# Side-chain swaps in an antibody Fv against a PIN domain protein

How do you grip a surface that puts acidic side chains right beside an exposed strand and a cluster of leucines? Carboxylates need polar partners to make up for the water they shed, while leucines suit nonpolar company, and a binder has to offer both within a short distance. That is the problem at this site on a PIN domain-containing protein from Alphaproteobacteria. Nothing here comes from a binding experiment: every structure and outcome is a prediction.

Target sequence: MPCVLDASAVLCLLFSEKGADMVEARLGDASISVVNYTEVLSKLVDRGLDAEEAIRDLSDLDITVLPVGQEVAEEAARLRGLSKEAGLSLGDRFCLALARGLGVPAVTTDRAWKDIAKSAGIKVELVR

Starting Fv: VH: EVQLVESGGGLVQPGGSLRLSCAASGFTFSDYRIHWVRKAPGKGLEWVARINARGSRTRYADSVKGRFTISADTSKNTAYLQMNSLRAEDTAVYYCSRTEHNDLQYLDYWGQGTLVTVSS VL: DIQMTQSPSSLSASVGDRVTITCRASQDNYYGLAWYQEKPGKAPKLLIYSASTLQSGVPSRFSGSRSGTDFTLTISSLQPEDFATYYCQQAFDPRPTFGQGTKVEIK

Co-folded model of the target and the binder:
């Protein structure tokens, strides 16, 4: 079943954190927005990888990187009001908006997404 | 110069097994995904399988899933296609090809192919 | 999987003709579309990637275009070496798929 991965889920897998097995099981049909893709790369660089090493490590996961357009950006903005109190980032809202537009679950380690999912009609799978 | 050389094709009976090899040279093997693509007599191109640059992730066409296994040995710059439970419809020329690890699935270089014939 | 519907299945043309081949994707593949040329007894050759970008060494008479999920390969002035079978392939999904092929024959 297709899904959209949040940056936290991908990092969970890359660092072998609790929940990594659940993320691994989803990779066969997983996508990630280009915004969240950049977020993961940035976090890897913050941890000391050079950019080419980070790109290589992420490319080895074989996750489909989806472009985002103006329509997805507008949906991410519409989620601002619902997600502000929970502290969700711009990247989190792109992931949720993309998942809603595709009609597929968003996969995350962040419990705060569950409350927003109910309000916004988005399926969320928690992998921690 | 970039080279991809397929080998291991031949005649095999239905239900049999065969292992194809794709020997690569002239590029950094770990920077590429390796694909197998086949062309059956009188038919078009059909993608079969792919393995990412470091050999940890694989993808298969539904027509071969569960019967074929793609693998790679980075120390030998070689990819393999293990074909089990072969059927007549698997008869084809099998090509290996490559895609840069951070690109979409563009097959920018192809080997010359190896023929697999499955018949009683 | 994204299905590619290619047309025509074959065509006959003369040297100098403008030739147009089309492909339609069953789902949005964005710019993830390639065109290949296959000649008898030879491996396929990448002509165009990203829908419209010529691969290095490919003559400028080849061009590609996209309108939504519809893609076109054009040969502006057919040459004797262009008689071949052409395939489109969606490259966006991790499991790529090919069109059925178009055989371009000499008239």
């Amino acid at each position: 079943m297709p899904c959209v991965l949040d940056a936290s889920a991908v990092l969970c897998l890359l660092f072998s954190e609790k929940g990594a097995d659940m993320v691994e099981a989803r990779l066969g049909d997983a996508s990630i927005s280009v915004v969240n893709y950049t977020e993961v790369l940035s976090k890897l660089v913050d941890r000391g990888l050079d950019a080419e090493e980070a790109i290589r490590d992420l490319s080895d996961l074989d996750i489909t990187v989806l472009p985002v357009g103006q329509e997805v950006a507008e949906e991410a903005a519409r989620l601002r009001g619902l997600s502000k109190e929970a502290g969700l980032s711009l990247g989190d809202r792109f992931c949720l908006a993309l998942a809603r537009g595709l009609g597929v679950p968003a996969v995350t380690t962040d419990r705060a997404w569950k409350d927003i999912a109910k309000s916004a009609g988005i399926k969320v799978e928690l992998v921690r | 110069e970039v080279q991809l050389v397929e080998s291991g094709g031949g005649l095999v009976q239905p239900g049999g097994s065969l292992r194809l090899s794709c020997a690569a040279s002239g590029f950094t093997f770990s920077d590429y995904r390796i694909h197998w693509v086949r062309k059956a007599p009188g038919k078009g191109l059909e993608w079969v399988a792919r393995i990412n640059a470091r050999g940890s992730r694989t993808r298969y066409a539904d027509s071969v899933k569960g019967r074929f296994t793609i693998s790679a040995d980075t120390s030998k710059n070689t990819a393999y296609l293990q074909m089990n439970s072969l059927r007549a419809e698997d008869t084809a020329v099998y090509y290996c090809s490559r895609t840069e690890h951070n690109d979409l699935q563009y097959l920018d270089y192809w080997g010359q192919g190896t023929l697999v014939t499955v018949s009683s | 999987d994204i299905q590619m519907t290619q047309s025509p299945s074959s065509l006959s043309a003369s040297v100098g003709d403008r030739v147009t081949i089309t492909c339609r994707a069953s789902q949005d593949n964005y710019y993830g579309l390639a065109w290949y040329q296959e000649k008898p007894g030879k491996a396929p050759k990448l002509l165009i990637y990203s829908a419209s970008t010529l691969q290095s060494g490919v003559p400028s008479r080849f061009s590609g275009s996209r309108s939504g999920t519809d893609f076109t390969l054009t040969i502006s002035s057919l040459q004797p070496e262009d008689f071949a079978t052409y395939y489109c392939q969606q490259a966006f999904d991790p499991r790529p798929t090919f069109g059925q092929g178009t055989k371009v024959e000499i008239k």

Binder residues carry H: for the heavy chain or L: for the light chain, and residues without a prefix belong to the target. Numbering is sequential along each chain. Each trial is built on, and compared with, the current lead, which at first is the starting Fv.

## Trial 1: H:R59K

H:Arg59, in CDR-H2, forms a salt bridge with Asp62, lies against Gly28 and hydrogen bonds to the backbone of both. With lysine there, the design is predicted to bind worse, and the swap is dropped.

The variant has no reliable pose to inspect. Lysine keeps the charge, but in this setting its lone amino group probably cannot reproduce the hydrogen bonds of arginine's broad guanidinium.

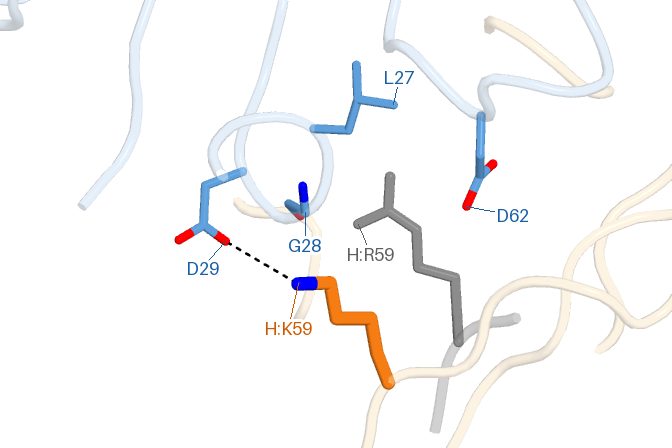
H:R59K near Leu27, Gly28, Asp29 and Asp62, with the old side chain gray, the new one orange and target residues blue. These views use one predicted model apiece and draw its polar contacts as dashes; some don't hold up in repeat predictions, and the text doesn't count them.

## Trial 2: L:Y30W

L:Tyr30, in CDR-L1, rests its ring on Pro67. Tryptophan lowers the predicted affinity, so the starting Fv remains the current lead.

Again the placement of the binder is uncertain. Aromatic rings generally sit well on proline, so the trouble may be the indole's bulk or the missing hydroxyl.

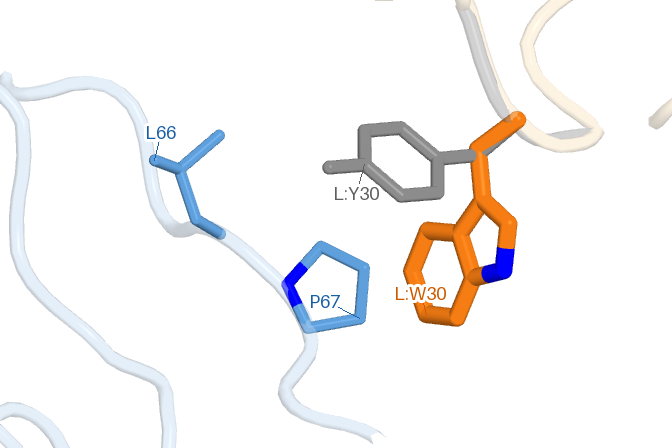
L:Y30W beside Leu66 and Pro67, with the variant laid onto the earlier design's pose.

## Trial 3: H:R59K and H:H101A

H:Arg59 holds Gly28 and Asp62 as before, while H:His101, in CDR-H3, leans on Arg56. Together the swaps give a predicted gain, and both enter the current lead.

The pose shifts. H:Lys59 keeps only the Gly28 contact, and H:Ala101 just grazes Ser59. H:Arg33 gains a salt bridge to Asp62, H:Asn102 pairs its backbone with that of Val65, and H:Leu104 settles on Thr64. H:Asp31 and H:Arg54 lose their salt bridge and packing, respectively, with Arg56, and L:Phe92 leaves Thr64.

Since H:R59K alone ranks worse, H:H101A appears to make the difference, though it may need the lysine. Removing the imidazole plausibly lets CDR-H3 lie along the target's strand.

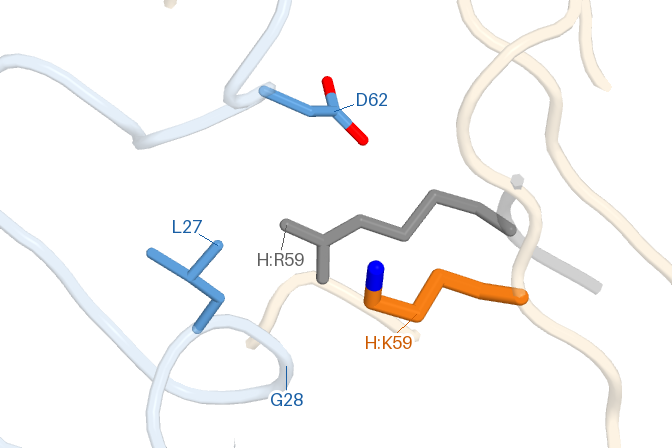
H:R59K with Leu27, Gly28 and Asp62.

## Trial 4: H:D103T

H:Asp103, in CDR-H3, makes only glancing contact with Thr64. The threonine version ranks better and becomes the current lead.

Threonine touches Thr64 just as lightly, so the contacts do not explain the result. Shedding a negative charge near an acidic surface may help, as may threonine's preference for an extended backbone.

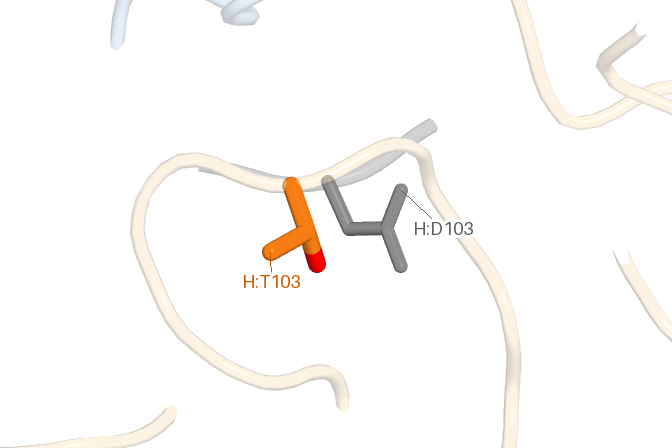
H:D103T, with no target residue close enough to be drawn.

## Trial 5: H:N102D

H:Asn102 hydrogen bonds to Tyr37, sits against Ser59 and makes the backbone pairing with Val65. Aspartate brings a large predicted loss and is not kept.

No trustworthy pose emerges. The two side chains have almost the same shape, but aspartate cannot donate a hydrogen bond, and its charge is probably costly to bury near Asp60 and Asp62.

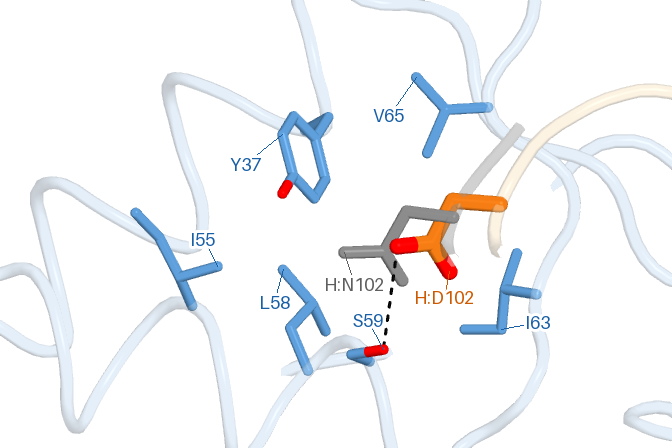
H:N102D among Tyr37, Ile55, Leu58, Ser59, Ile63 and Val65.

## Trial 6: H:L104Y and L:F92N

H:Leu104 covers Thr64 and Leu66 on the strand, and L:Phe92, in CDR-L3, contacts Leu66 and Leu102. The pair is predicted to bind far worse and is discarded.

H:Tyr104 lies over Leu66 and Pro67, giving up Thr64, while L:Asn92 only brushes Ser31, Leu66 and Leu102. H:Gln105 loses its hydrogen bond to Thr64, and L:Tyr30 its hold on Leu66 and the Pro67 backbone. A new salt bridge from L:Arg66 to Glu71 does not make up for it. Either swap could be responsible: tyrosine may be too large, and asparagine is poor cover for leucines.

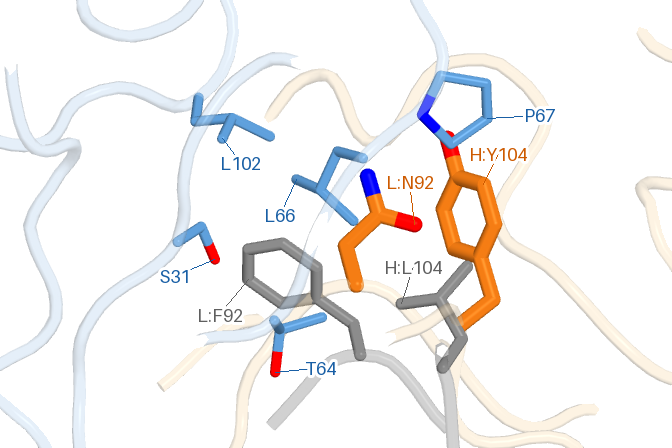
H:L104Y and L:F92N with Ser31, Thr64, Leu66, Pro67 and Leu102.

## Trial 7: H:N52L and H:L104R

H:Asn52, in CDR-H2, hydrogen bonds to the Asp60 backbone and touches Asp62, and H:Leu104 spans Thr64 and Leu66. Predicted affinity falls sharply, leaving the current lead unchanged.

H:Leu52 still meets Asp62 but cannot make the hydrogen bond. H:Arg104, like the tyrosine, moves to Leu66 and Pro67, and H:Gln105 again lets go of Thr64, although H:Arg33 and H:Arg54 gain hydrogen bonds to Thr64 and Ser59. Both swaps look mismatched, putting grease beside a carboxylate and charge beside a leucine, but their effects cannot be separated.

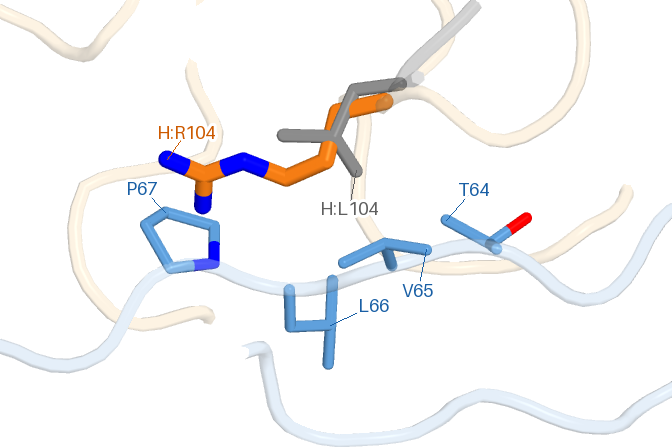
H:L104R alongside Thr64, Val65, Leu66 and Pro67.

## Trial 8: L:D28N

L:Asp28, in CDR-L1, skims Gly101 and Leu102. Its amide counterpart ranks far worse and is set aside.

L:Asn28 is equally peripheral, now also grazing Glu71. L:Tyr30 and L:Arg66 engage Glu71 and H:Arg33 bonds to Thr64, but both H:Leu104 and L:Tyr30 come off Leu66. The residue's own contacts do not account for so large an effect. Perhaps the aspartate helps shape the loop that positions L:Tyr30.

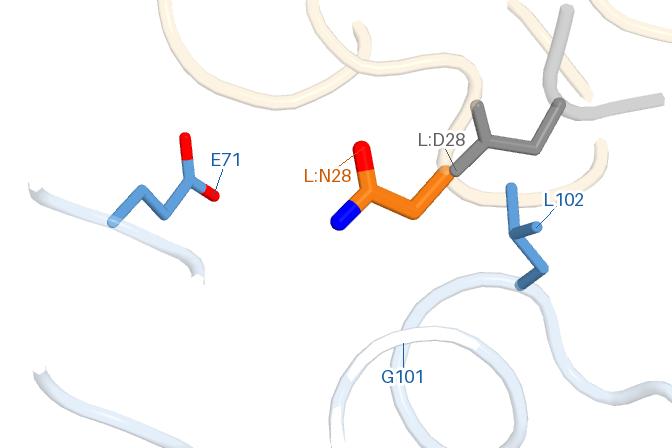
L:D28N near Glu71, Gly101 and Leu102.

## Trial 9: H:R33L and L:Y30I

H:Arg33, in CDR-H1, is salt-bridged to Asp62. L:Tyr30 lies across Leu66, Pro67, Leu98 and Leu102 and hydrogen bonds to the Pro67 backbone. The result is a large predicted loss, and neither swap is carried forward.

In a shifted pose, H:Leu33 has no lasting contact and L:Ile30 reaches only Gly101 and Leu102. L:Tyr31 moves onto Leu66 and Leu98, while H:Arg57 trades Asp60 and Leu61 for Leu27. Losing the salt bridge, the tyrosine's broad coverage, or both could explain the drop.

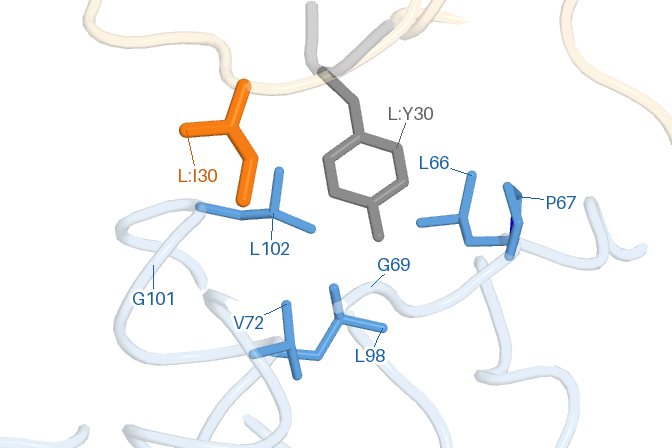
L:Y30I with Leu66, Pro67, Gly69, Val72, Leu98, Gly101 and Leu102.

## Trial 10: H:L104D and L:D28A

H:Leu104 sits on Thr64 and Leu66, and L:Asp28 is at the fringe of Gly101 and Leu102. This design is predicted to bind much worse and is dropped.

Its pose is too uncertain to read. A carboxylate is an unlikely partner for Leu66, but trial 8 shows that replacing L:Asp28 can be costly by itself, so H:L104D cannot simply take the blame.

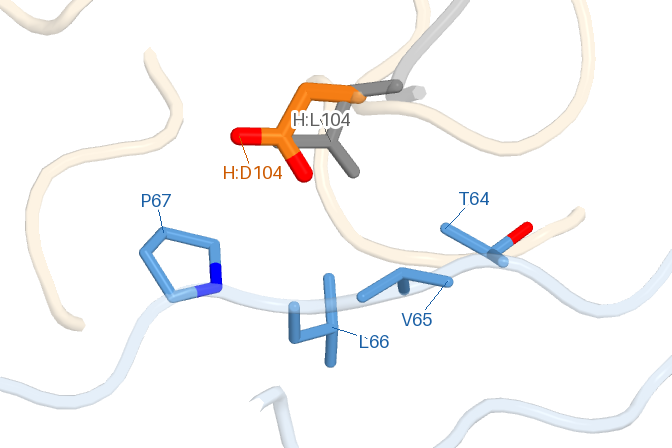
H:L104D beside Thr64, Val65, Leu66 and Pro67.

## Trial 11: H:R33L and L:F92A

H:Arg33 pairs with Asp62, and L:Phe92 rests against Leu66 and Leu102. Predicted affinity drops steeply, so the current lead stands.

There is no dependable pose. The swaps remove a charged contact and a nonpolar one at once, and either loss might be enough.

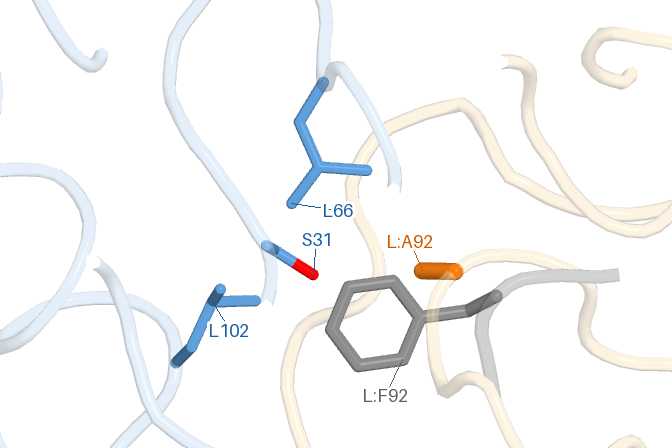
L:F92A near Ser31, Leu66 and Leu102.

## Trial 12: L:Q27I

L:Gln27, in CDR-L1, has no persistent contact with the target. With isoleucine the design is predicted to bind better, and it becomes the current lead.

L:Ile27 only brushes Leu102, but the pose shifts. H:Arg33 now lies against Asp62 and hydrogen bonds to its backbone and to Thr64. The salt bridges from H:Arg50 to Asp62 and from H:Arg57 to Glu24 disappear, as does the like-charge approach of H:Arg54 to Arg56. The benefit is probably indirect, arising from how the whole Fv sits.

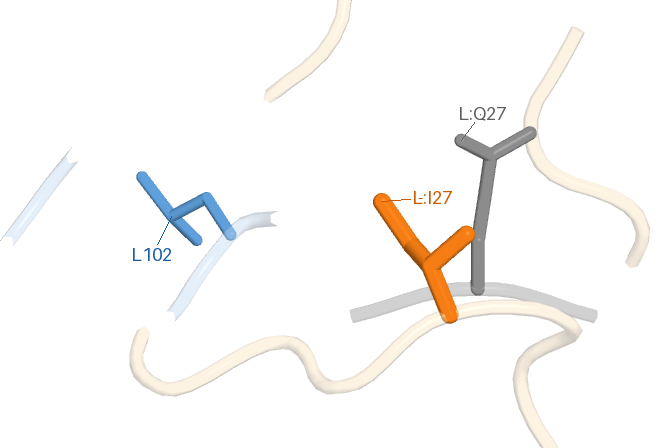
L:Q27I next to Leu102, with the old binder laid onto the new pose.

## Trial 13: H:R57K and H:K59R

In CDR-H2, H:Arg57 contacts Leu27 and hydrogen bonds to the Leu61 backbone, while H:Lys59 touches Gly28 and forms a salt bridge with Asp29. The exchange ranks worse and is not kept.

H:Lys57 lies against Leu61 and Asp62 without the hydrogen bond, and H:Arg59 bonds to the Gly28 backbone but misses Asp29. H:Arg50 regains Asp62, yet H:Arg33 loses its packing there and H:Ala53 and H:Asn102 lose backbone hydrogen bonds to it. Net charge is unchanged, so placement seems to matter. Given trial 1, the better residue at H:59 probably depends on the pose.

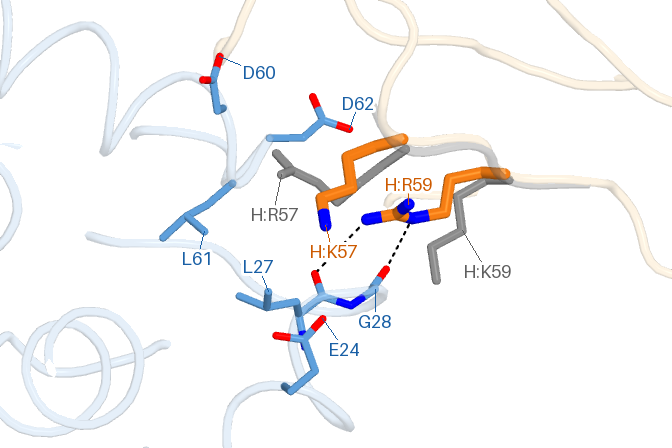
H:R57K and H:K59R with Glu24, Leu27, Gly28, Asp60, Leu61 and Asp62, the old binder laid onto the new pose.

## Trial 14: L:Y30G

L:Tyr30 now lies against Glu71, Val72, Gly101 and Leu102. Glycine causes a large predicted loss and is rejected.

L:Gly30 makes no sustained contact. L:Tyr31 also loses Leu66, L:Arg66 loses Glu71, and H:Arg33 loses the Asp62 backbone. Removing the ring likely leaves a gap and loosens the loop. With tryptophan also ranking worse on the starting Fv, and isoleucine in a pair, tyrosine's particular size and shape appear to suit this position.

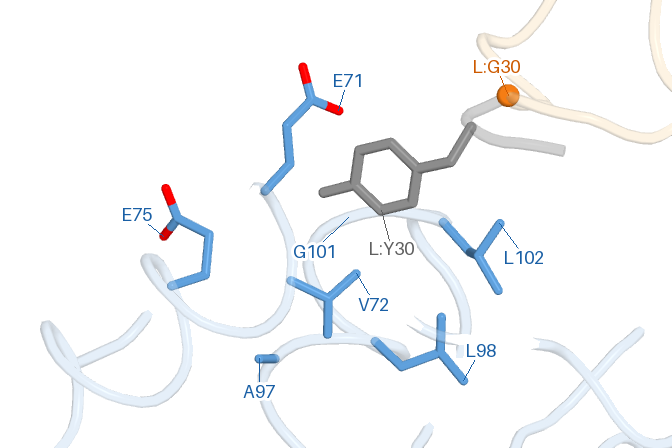
L:Y30G facing Glu71, Val72, Glu75, Ala97, Leu98, Gly101 and Leu102.

## The resulting design

The best design is the one from trial 12, carrying H:R59K, H:H101A, H:D103T and L:Q27I. It ranks far better than the start, and its interface is confidently predicted.

Final Fv: VH: EVQLVESGGGLVQPGGSLRLSCAASGFTFSDYRIHWVRKAPGKGLEWVARINARGSRTKYADSVKGRFTISADTSKNTAYLQMNSLRAEDTAVYYCSRTEANTLQYLDYWGQGTLVTVSS VL: DIQMTQSPSSLSASVGDRVTITCRASIDNYYGLAWYQEKPGKAPKLLIYSASTLQSGVPSRFSGSRSGTDFTLTISSLQPEDFATYYCQQAFDPRPTFGQGTKVEIK

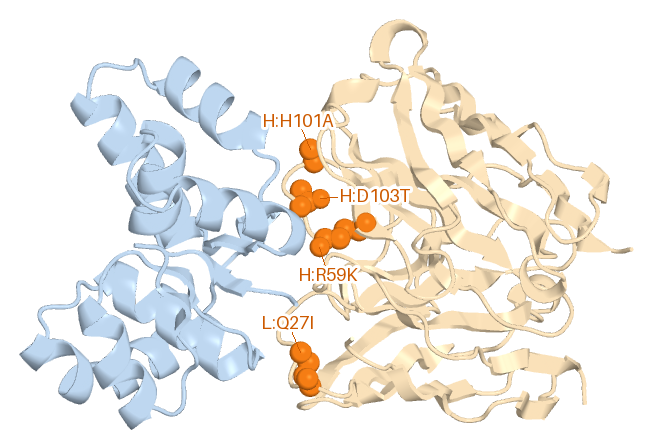
The final complex, with the target pale blue, the binder pale orange and side chains that differ from the start as orange spheres.

## What this target wants

Along the acidic stretch, the predictions favor well-placed cations and hydrogen-bond donors: H:Arg33 and H:Asn52 at Asp62, H:Arg54 at Asp60, H:Arg57 at the Leu61 backbone and H:Lys59 at Asp29. At the strand, they favor a compact, uncharged stretch of CDR-H3, with H:Ala101, H:Asn102 pairing with Val65, H:Thr103, and H:Leu104 covering Thr64 and Leu66.

The nonpolar patch around Leu66, Pro67, Leu98 and Leu102 is best served in these models by the rings of L:Tyr30, L:Tyr31 and L:Phe92, with L:Asp28 retained and L:Ile27 at the edge. Support is firmest for H:Asn102, H:Thr103, L:Ile27, L:Asp28 and L:Tyr30, where single swaps isolate the effect.

The predictions argue against aspartate at H:102 or H:103 and against replacing L:Tyr30 or L:Asp28. On the weaker evidence of paired swaps, they also disfavor leucine facing Asp62, bulk or charge at H:104, and small residues at L:92.